# Fitting a helical minibinder to a DUF2493 domain

The surface covered by this binder lies on a DUF2493 domain-containing protein from Pseudomonadota. It takes in parts of the target's helices, a few strand residues and the C-terminal loop, mixing hydrophobic side chains with charged ones, several of them arginines. The binder, 84 residues long, met it with two helices. Every structure and every effect on binding described here came from a computer prediction, and none was measured.

Target sequence: MPVRIIVCGGRDYADRARVFEVLDKVHALRVIAEVIQGDAPGADSLAKEWAKARGIKHTDCPADLKSLGRRAGPVRNRYMLTLKPDGVVAFSGGRGTLDMCRAAQEAGVPVYRP

Starting binder: MLSRDEEDERIIKIAEEALAAFQLAVFVLKGVEETLEALAASGDPAFVEIAEVLLKEVRKQIREGMEKSAEVERRLERVKRRRQ

Backbone model:
């Protein structure tokens, strides 16, 4: 069964070659049908680039910073989990990435941190 | 020889790589689970029995693997903080 994955990581994550290598490896092991990401700079943007380059659906879930302030990221992360992803691929990042991984674990969604 | 800080960084990196490989294996096991569920749905009694035996073990391994992965992540974070 093709999978839907959340991709996250730092807003300053810039290693495009690594993102492509990792997502290609995951795709070879379990066919990826959809990349869900938070539409931030960094890892999110690189994951979207990968999806476009491979002809794979992407779904953007931006944080509503104006309405929610500091809660915007955590709220958005939990929204992404309501989309019933099969896993999370988390590149290096800060507290937002840690929150995504923790929320995924609590929801019973496997987390892969390459 | 490496300094203490360099040796700590190297050892932490090795542990993180091992954990990442373990996490990827758990993700793959979820795919194995799906395949076995399809086999169980085949309607052939012999293959249903085979699938049920394997599903019981695979589900246990997924559950335990996710729990241990989370525990090891917490332990690694404590180690990194203590060595700052």
């Amino acid at each position: 069964m093709p999978v839907r994955i959340i991709v996250c990581g730092g807003r300053d994550y810039a290693d495009r070659a690594r993102v492509f290598e990792v997502l290609d490896k995951v795709h070879a092991l379990r066919v990826i049908a959809e990349v869900i990401q938070g539409d931030a700079p960094g890892a999110d943007s690189l994951a979207k680039e990968w999806a476009k380059a491979r002809g794979i659906k992407h779904t953007d879930c931006p944080a509503d910073l104006k309405s929610l302030g500091r809660r915007a990221g955590p709220v958005r992360n939990r929204y992404m989990l309501t989309l019933k992803p099969d896993g999370v691929v988390a590149f290096s990042g800060g507290r937002g990435t840690l929150d995504m991984c923790r929320a995924a674990q609590e929801a019973g969604v496997p987390v892969y941190r390459p | 020889m490496l300094s203490r800080d360099e040796e700590d960084e190297r050892i932490i990196k090795i542990a993180e790589e091992a954990l990442a490989a373990f996490q990827l294996a758990v993700f793959v096991l979820k795919g194995v689970e799906e395949t076995l569920e399809a086999l169980a749905a085949s309607g052939d009694p012999a293959f249903v029995e085979i699938a049920e035996v394997l599903l019981k073990e695979v589900r246990k391994q997924i559950r335990e693997g996710m729990e241990k992965s989370a525990e090891v992540e917490r332990r690694l974070e404590r180690v990194k903080r203590r060595r700052q």

At the start, binder helix 1 laid L24, F27 and V28 against a patch formed by target I5, V26, L29 and their neighbors, while binder Q23 hydrogen-bonded to the backbone of target R113. Helix 2 contributed M66, A70 and E73. Each candidate below was built on, and compared with, the best design up to that point, which I call the template. Residues belong to the binder unless marked as the target's.

## Helix 1 beside target R30

The first candidate combined L24→Y with E34→W, and predicted binding was reduced. Y24 kept the leucine's partners, target K25, L29 and Y112. W34 lay against target V3, R30 and D86, but gave up the glutamate's salt bridge to that arginine. F27 also left target R30 and picked up target V89, P110 and V111. The larger rings may have disturbed the fit around the arginine, though neither swap was tested alone.

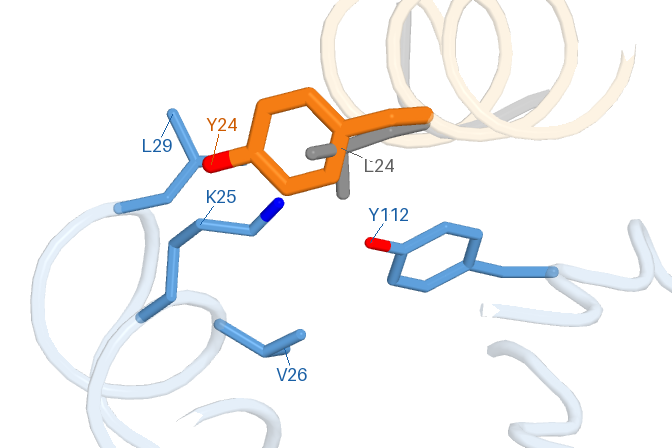
L24→Y beside target K25, V26, L29 and Y112, with the old side chain in gray, the new one in orange and target residues in blue. Dashes in these pictures mark polar contacts in a single prediction; the discussion ignores those that don't recur across predictions.

G31→D was strongly disfavored by the calculation. The glycine had only grazed target R30, whereas the aspartate rested against it and formed a salt bridge. Elsewhere, Q23 lost target V111, and M66 replaced A70 in packing against target Q105. These contacts do not readily explain so large a penalty.

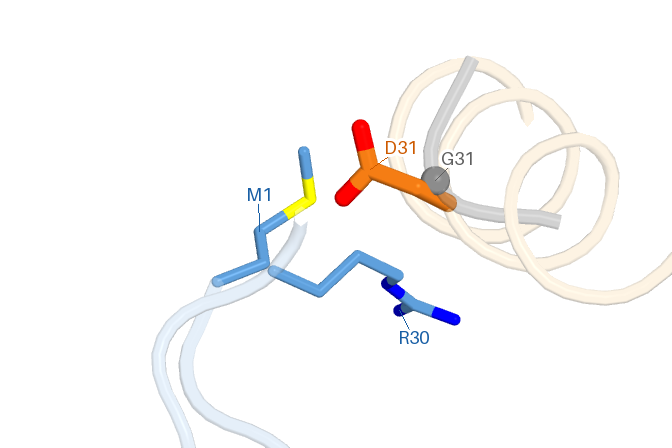
G31→D with target M1 and R30.

## Helix 2 and the target's C-terminal stretch

With A70→I and E73→D, predicted binding was improved, and this candidate became the template. Position 70 still touched target Q105, and position 73 still paired with target R113. E77 gained its own salt bridge to that arginine, although M66 lost a backbone hydrogen bond to target Q105 and R74 came near the like-charged target R102. Isoleucine offers more packing surface, and the shorter acid may have let E77 share the arginine, but the two contributions cannot be separated.

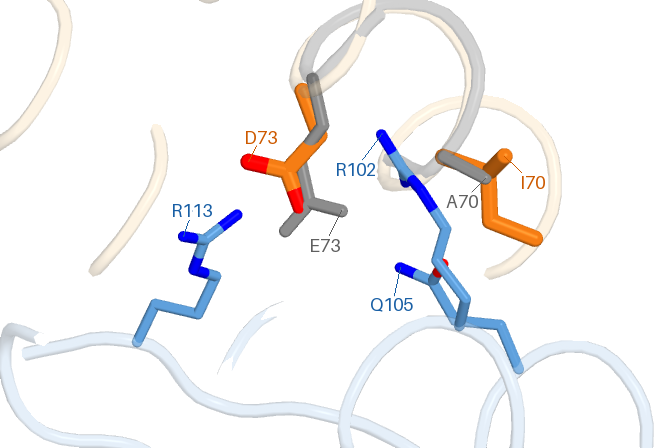
A70→I and E73→D with target R102, Q105 and R113.

## The hydrophobic patch and its borders

Pairing F27→L with D73→E gave a candidate predicted to bind worse. The phenylalanine had sat against target I5, V26 and R30, with a backbone hydrogen bond to the arginine. Leucine touched target Y112 instead, and E34 lost its salt bridge. E73 still paired with target R113, so the vacated hydrophobic patch is a plausible cause, although the longer acid may have contributed.

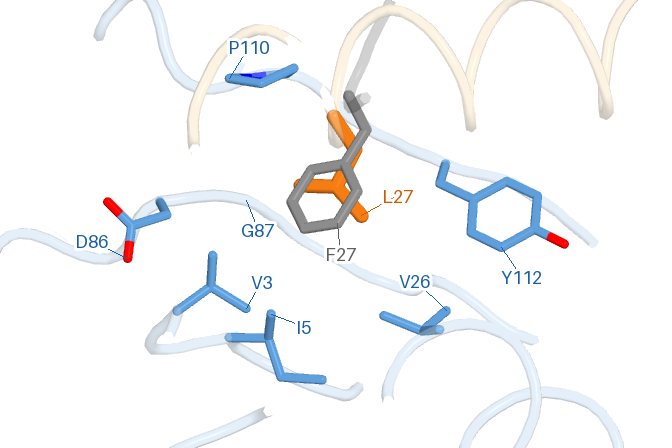
F27→L among target V3, I5, V26, D86, G87, P110 and Y112.

G31→D was then tried on the updated template, and predicted binding was again greatly reduced. The aspartate formed the same salt bridge to target R30, while K30 lost contact with target P110. A similar result in two backgrounds suggests that the helix needs the clearance glycine provides here more than it needs another charge pair.

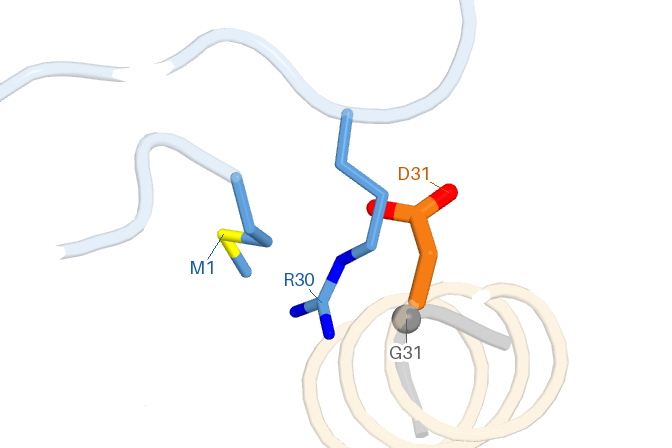
G31→D on the updated template, near target M1 and R30.

## Along the target's C-terminal loop

A20→S together with K30→R was favored by the calculation, and both swaps were carried forward. Alanine had only brushed target Y112, R113 and P114, while serine made a hydrogen bond to the backbone of target R113. A small hydroxyl is well suited to reaching a nearby main chain without adding much bulk. At binder position 30, the lysine's packing on target P110 gave way to light contact with target R30, G108 and P110. The serine bond was the more visible gain, but that does not establish which swap mattered.

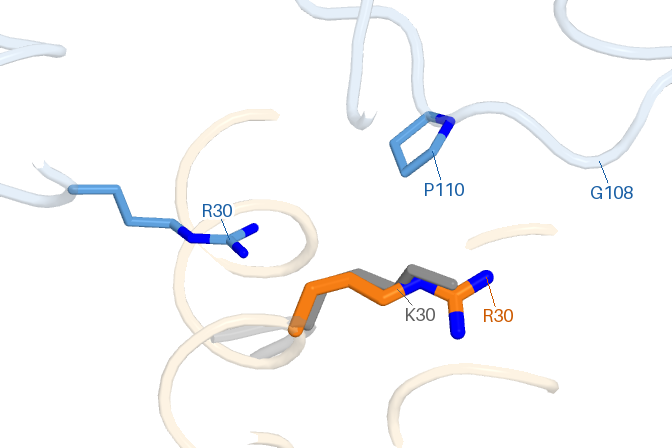
Binder K30→R with target R30, G108 and P110.

The combination of I70→E and D73→E reduced predicted binding. E70 still lay against target Q105, and E73 retained both interactions that aspartate made in this template, a hydrogen bond to target Q105 and a salt bridge to target R113. E77, which by now paired with target R102, lost that bridge. Crowding long acidic side chains onto one helix face may have been unhelpful, though the contacts changed little.

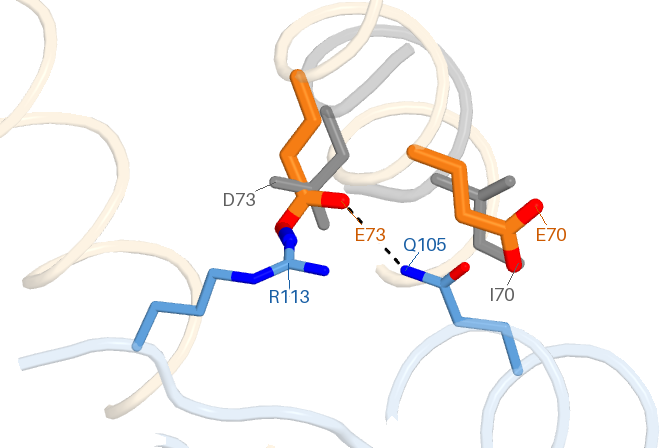
I70→E and D73→E with target Q105 and R113.

## Around the target's N-terminal strand

A candidate carrying F27→W and M66→D was predicted to bind far worse. Tryptophan extended to target V3, L29 and D86 but lacked the backbone hydrogen bond to target R30, and L24 came away from target L29. Methionine had covered target G108, V109 and P110, whereas aspartate scarcely reached the proline. An oversized ring, a short charged group facing a nonpolar stretch of loop, or both could account for the drop.

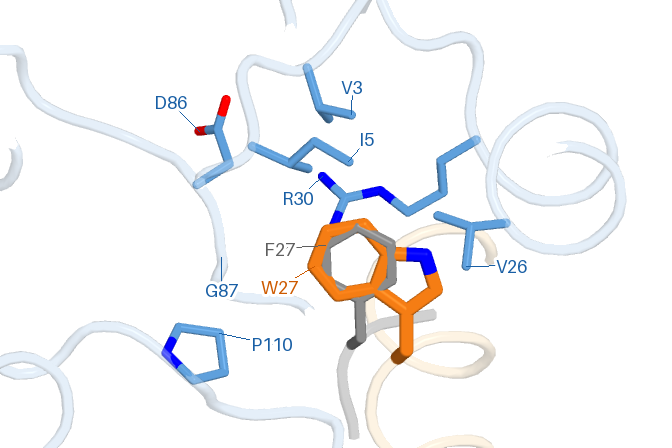
F27→W among target V3, I5, V26, R30, D86, G87 and P110.

G31→W with E34→L was disfavored. Where glycine had made almost no contact, tryptophan lay across target V3, I5, L29 and R30 and added a backbone hydrogen bond to the arginine. Leucine, however, could not replace the E34 salt bridge. L24 also lost target K25 and L29, and F27 moved from target V26 toward V88, V89 and P110 on the same chain. The new packing seems to have come at the expense of the existing fit.

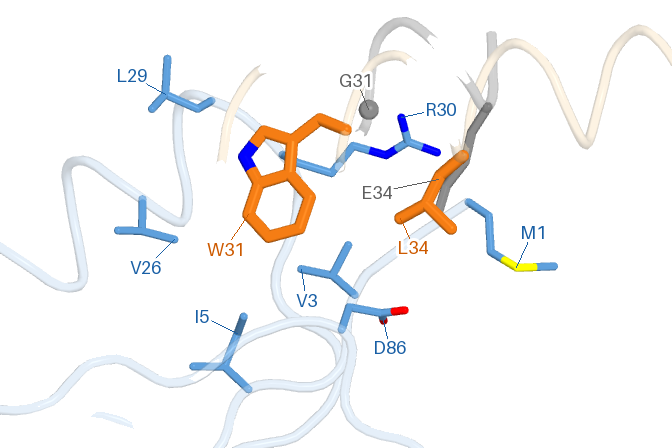
G31→W and E34→L with target M1, V3, I5, V26, L29, R30 and D86.

## The polar rim

S20→N on its own sharply reduced predicted binding. Serine had bonded to the backbone of target R113, but with asparagine the binder could not be placed reliably, leaving no new contacts to interpret. Since alanine and serine were both accommodated, the position probably has room for only a small side chain.

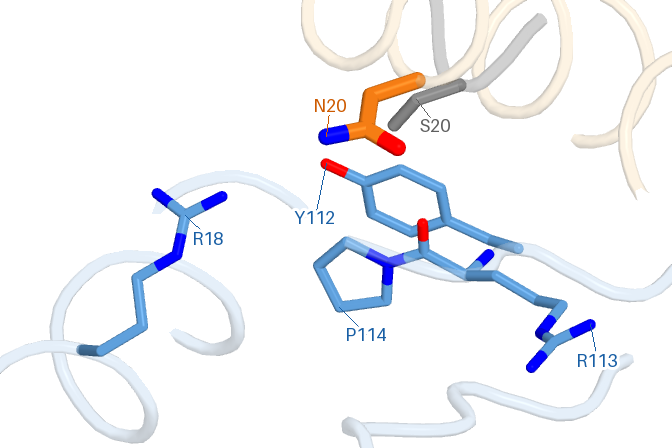
S20→N near target R18, Y112, R113 and P114.

D73→L plus E77→Y was heavily disfavored. Leucine touched target R113 but could supply neither the aspartate's salt bridge to it nor the hydrogen bond to target Q105. Y77 gave up the bridge to target R102 and found no stable partner. Helix 2 thus lost both acids that had engaged these arginines, a likely source of the penalty.

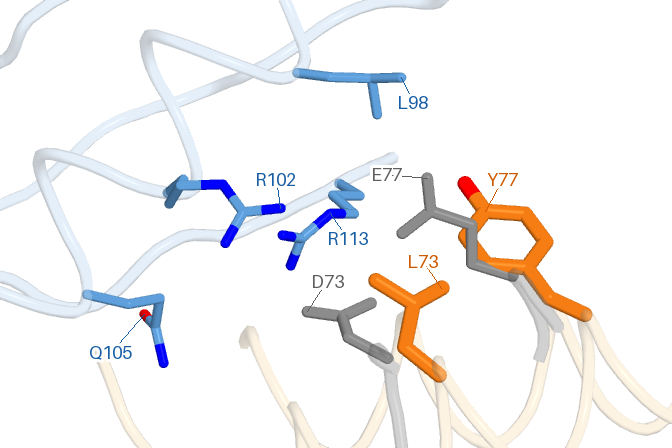
D73→L and E77→Y with target L98, R102, Q105 and R113.

With binder R30→Q alone, the design was predicted to bind worse. Glutamine settled on target P110, much as the original lysine had, while arginine had only skimmed target R30, G108 and P110. The contacts do not explain the preference, though arginine's reach and hydrogen-bonding capacity may matter.

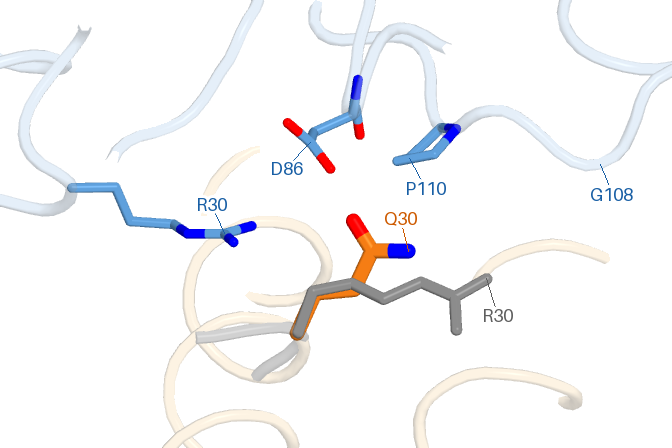
Binder R30→Q with target R30, D86, G108 and P110.

Swapping L24→V and binder R30→Y together reduced predicted binding by a large margin. No trustworthy arrangement of the complex emerged. Valine is shorter than leucine and less comfortable in a helix, so it may have failed to span target K25, L29 and Y112. Losing the arginine beside target P110 could also have contributed, as the glutamine swap suggested.

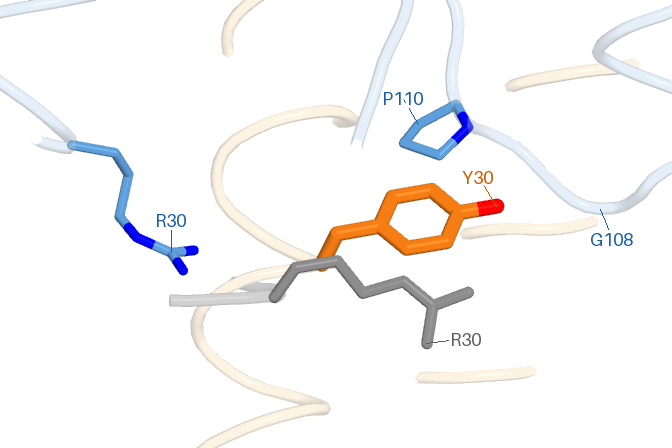
Binder R30→Y with target R30, G108 and P110.

E77→Y by itself improved predicted binding and entered the template. The salt bridge to target R102 was exchanged for packing against target L98, a reasonable partner for an aromatic ring. This candidate differed from the earlier D73→L and E77→Y pair only in keeping D73, which points to the leucine swap as the problem there. The aspartate may hold helix 2 where the tyrosine can reach its partner.

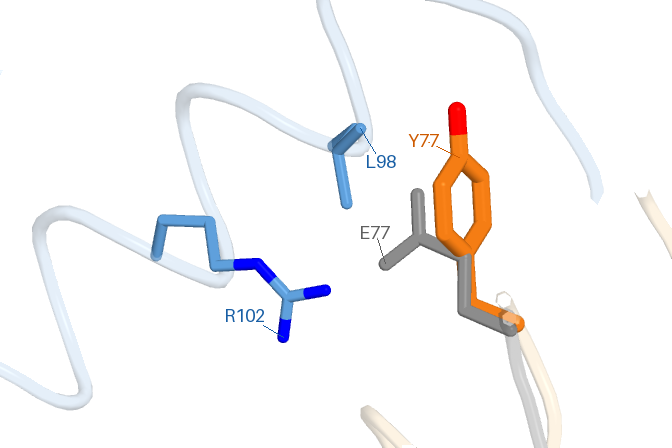
E77→Y with target L98 and R102.

## The helix 1 contact face and beyond

For L24→K with E34→H, the calculation predicted far worse binding. The binder shifted on the target, and neither new side chain held a lasting contact. The leucine's packing on target K25, L29 and Y112 disappeared along with the glutamate's salt bridge, and F27 lost target V26 and its backbone hydrogen bond. Lysine is probably a poor match for a nonpolar spot beside target K25, though the histidine may share the blame.

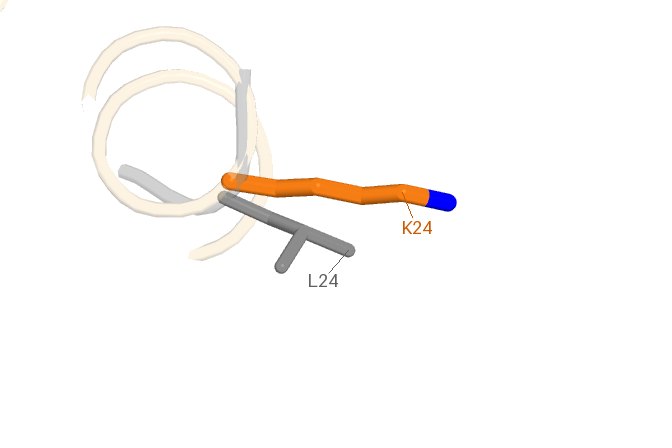
L24→K with the old binder laid onto the new pose, and no target residue close enough to be drawn.

E64→K left predicted binding essentially unchanged, so the template kept its glutamate. Neither side chain at this helix 2 position engaged the target consistently, which probably explains why reversing the charge mattered so little.

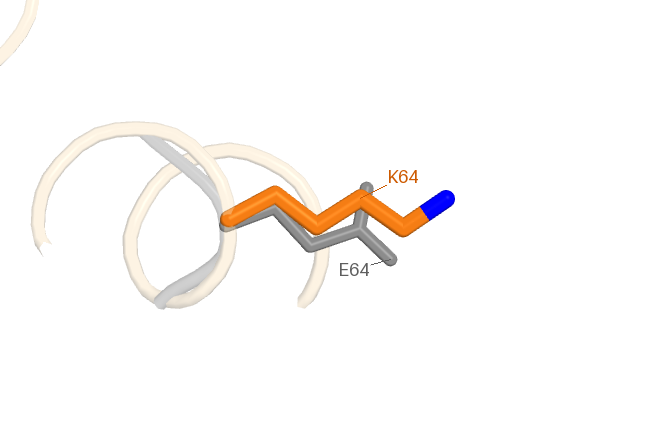
E64→K, with no target residue near enough to be drawn.

## What this surface asks of a binder

The best design carried A20→S, K30→R, A70→I, E73→D and E77→Y. It was predicted to bind far better than the starting binder, and its interface was modelled with confidence.

Final binder: MLSRDEEDERIIKIAEEALSAFQLAVFVLRGVEETLEALAASGDPAFVEIAEVLLKEVRKQIREGMEKSIEVDRRLYRVKRRRQ

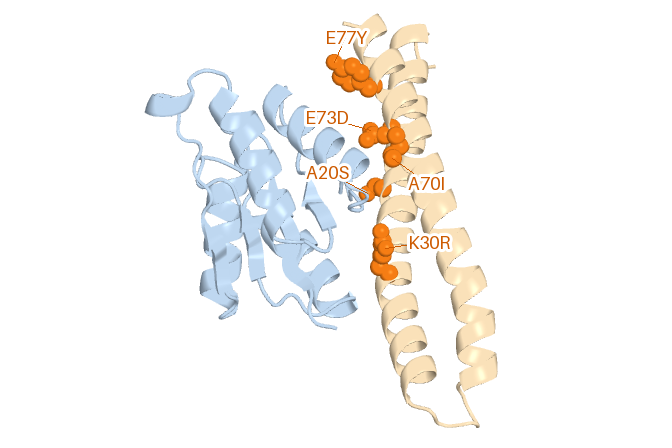
The whole final complex, with the target in pale blue, the binder in pale orange and side chains that differ from the start as orange spheres.

On helix 1, the predictions favor a hydrophobic center of L24, F27 and V28 over target I5, V26, L29 and Y112, flanked by polar anchors. At one end, a small serine at 20 and glutamine at 23 bond to the backbone of target R113. At the other, glutamate at 34 pairs with target R30, and glycine is preferred at 31. Arginine is favored at binder position 30, where it bonded to the backbone of target G108 in the final model.

On helix 2, the favored combination has methionine at 66 across target G108 to P110, isoleucine at 70 against target Q105, aspartate at 73 linking target Q105 and R113, and tyrosine at 77 on target L98.

The predictions argue against asparagine at 20, glutamine at 30, aspartate at 31 and leucine at 73. With less certainty, because those swaps came in pairs, they also discourage charges at 24, 66 and 70, resizing F27, and removing the acid at 34. Extra salt bridges and larger rings did not reliably improve predicted binding, so each new contact is best weighed against the ones it displaces.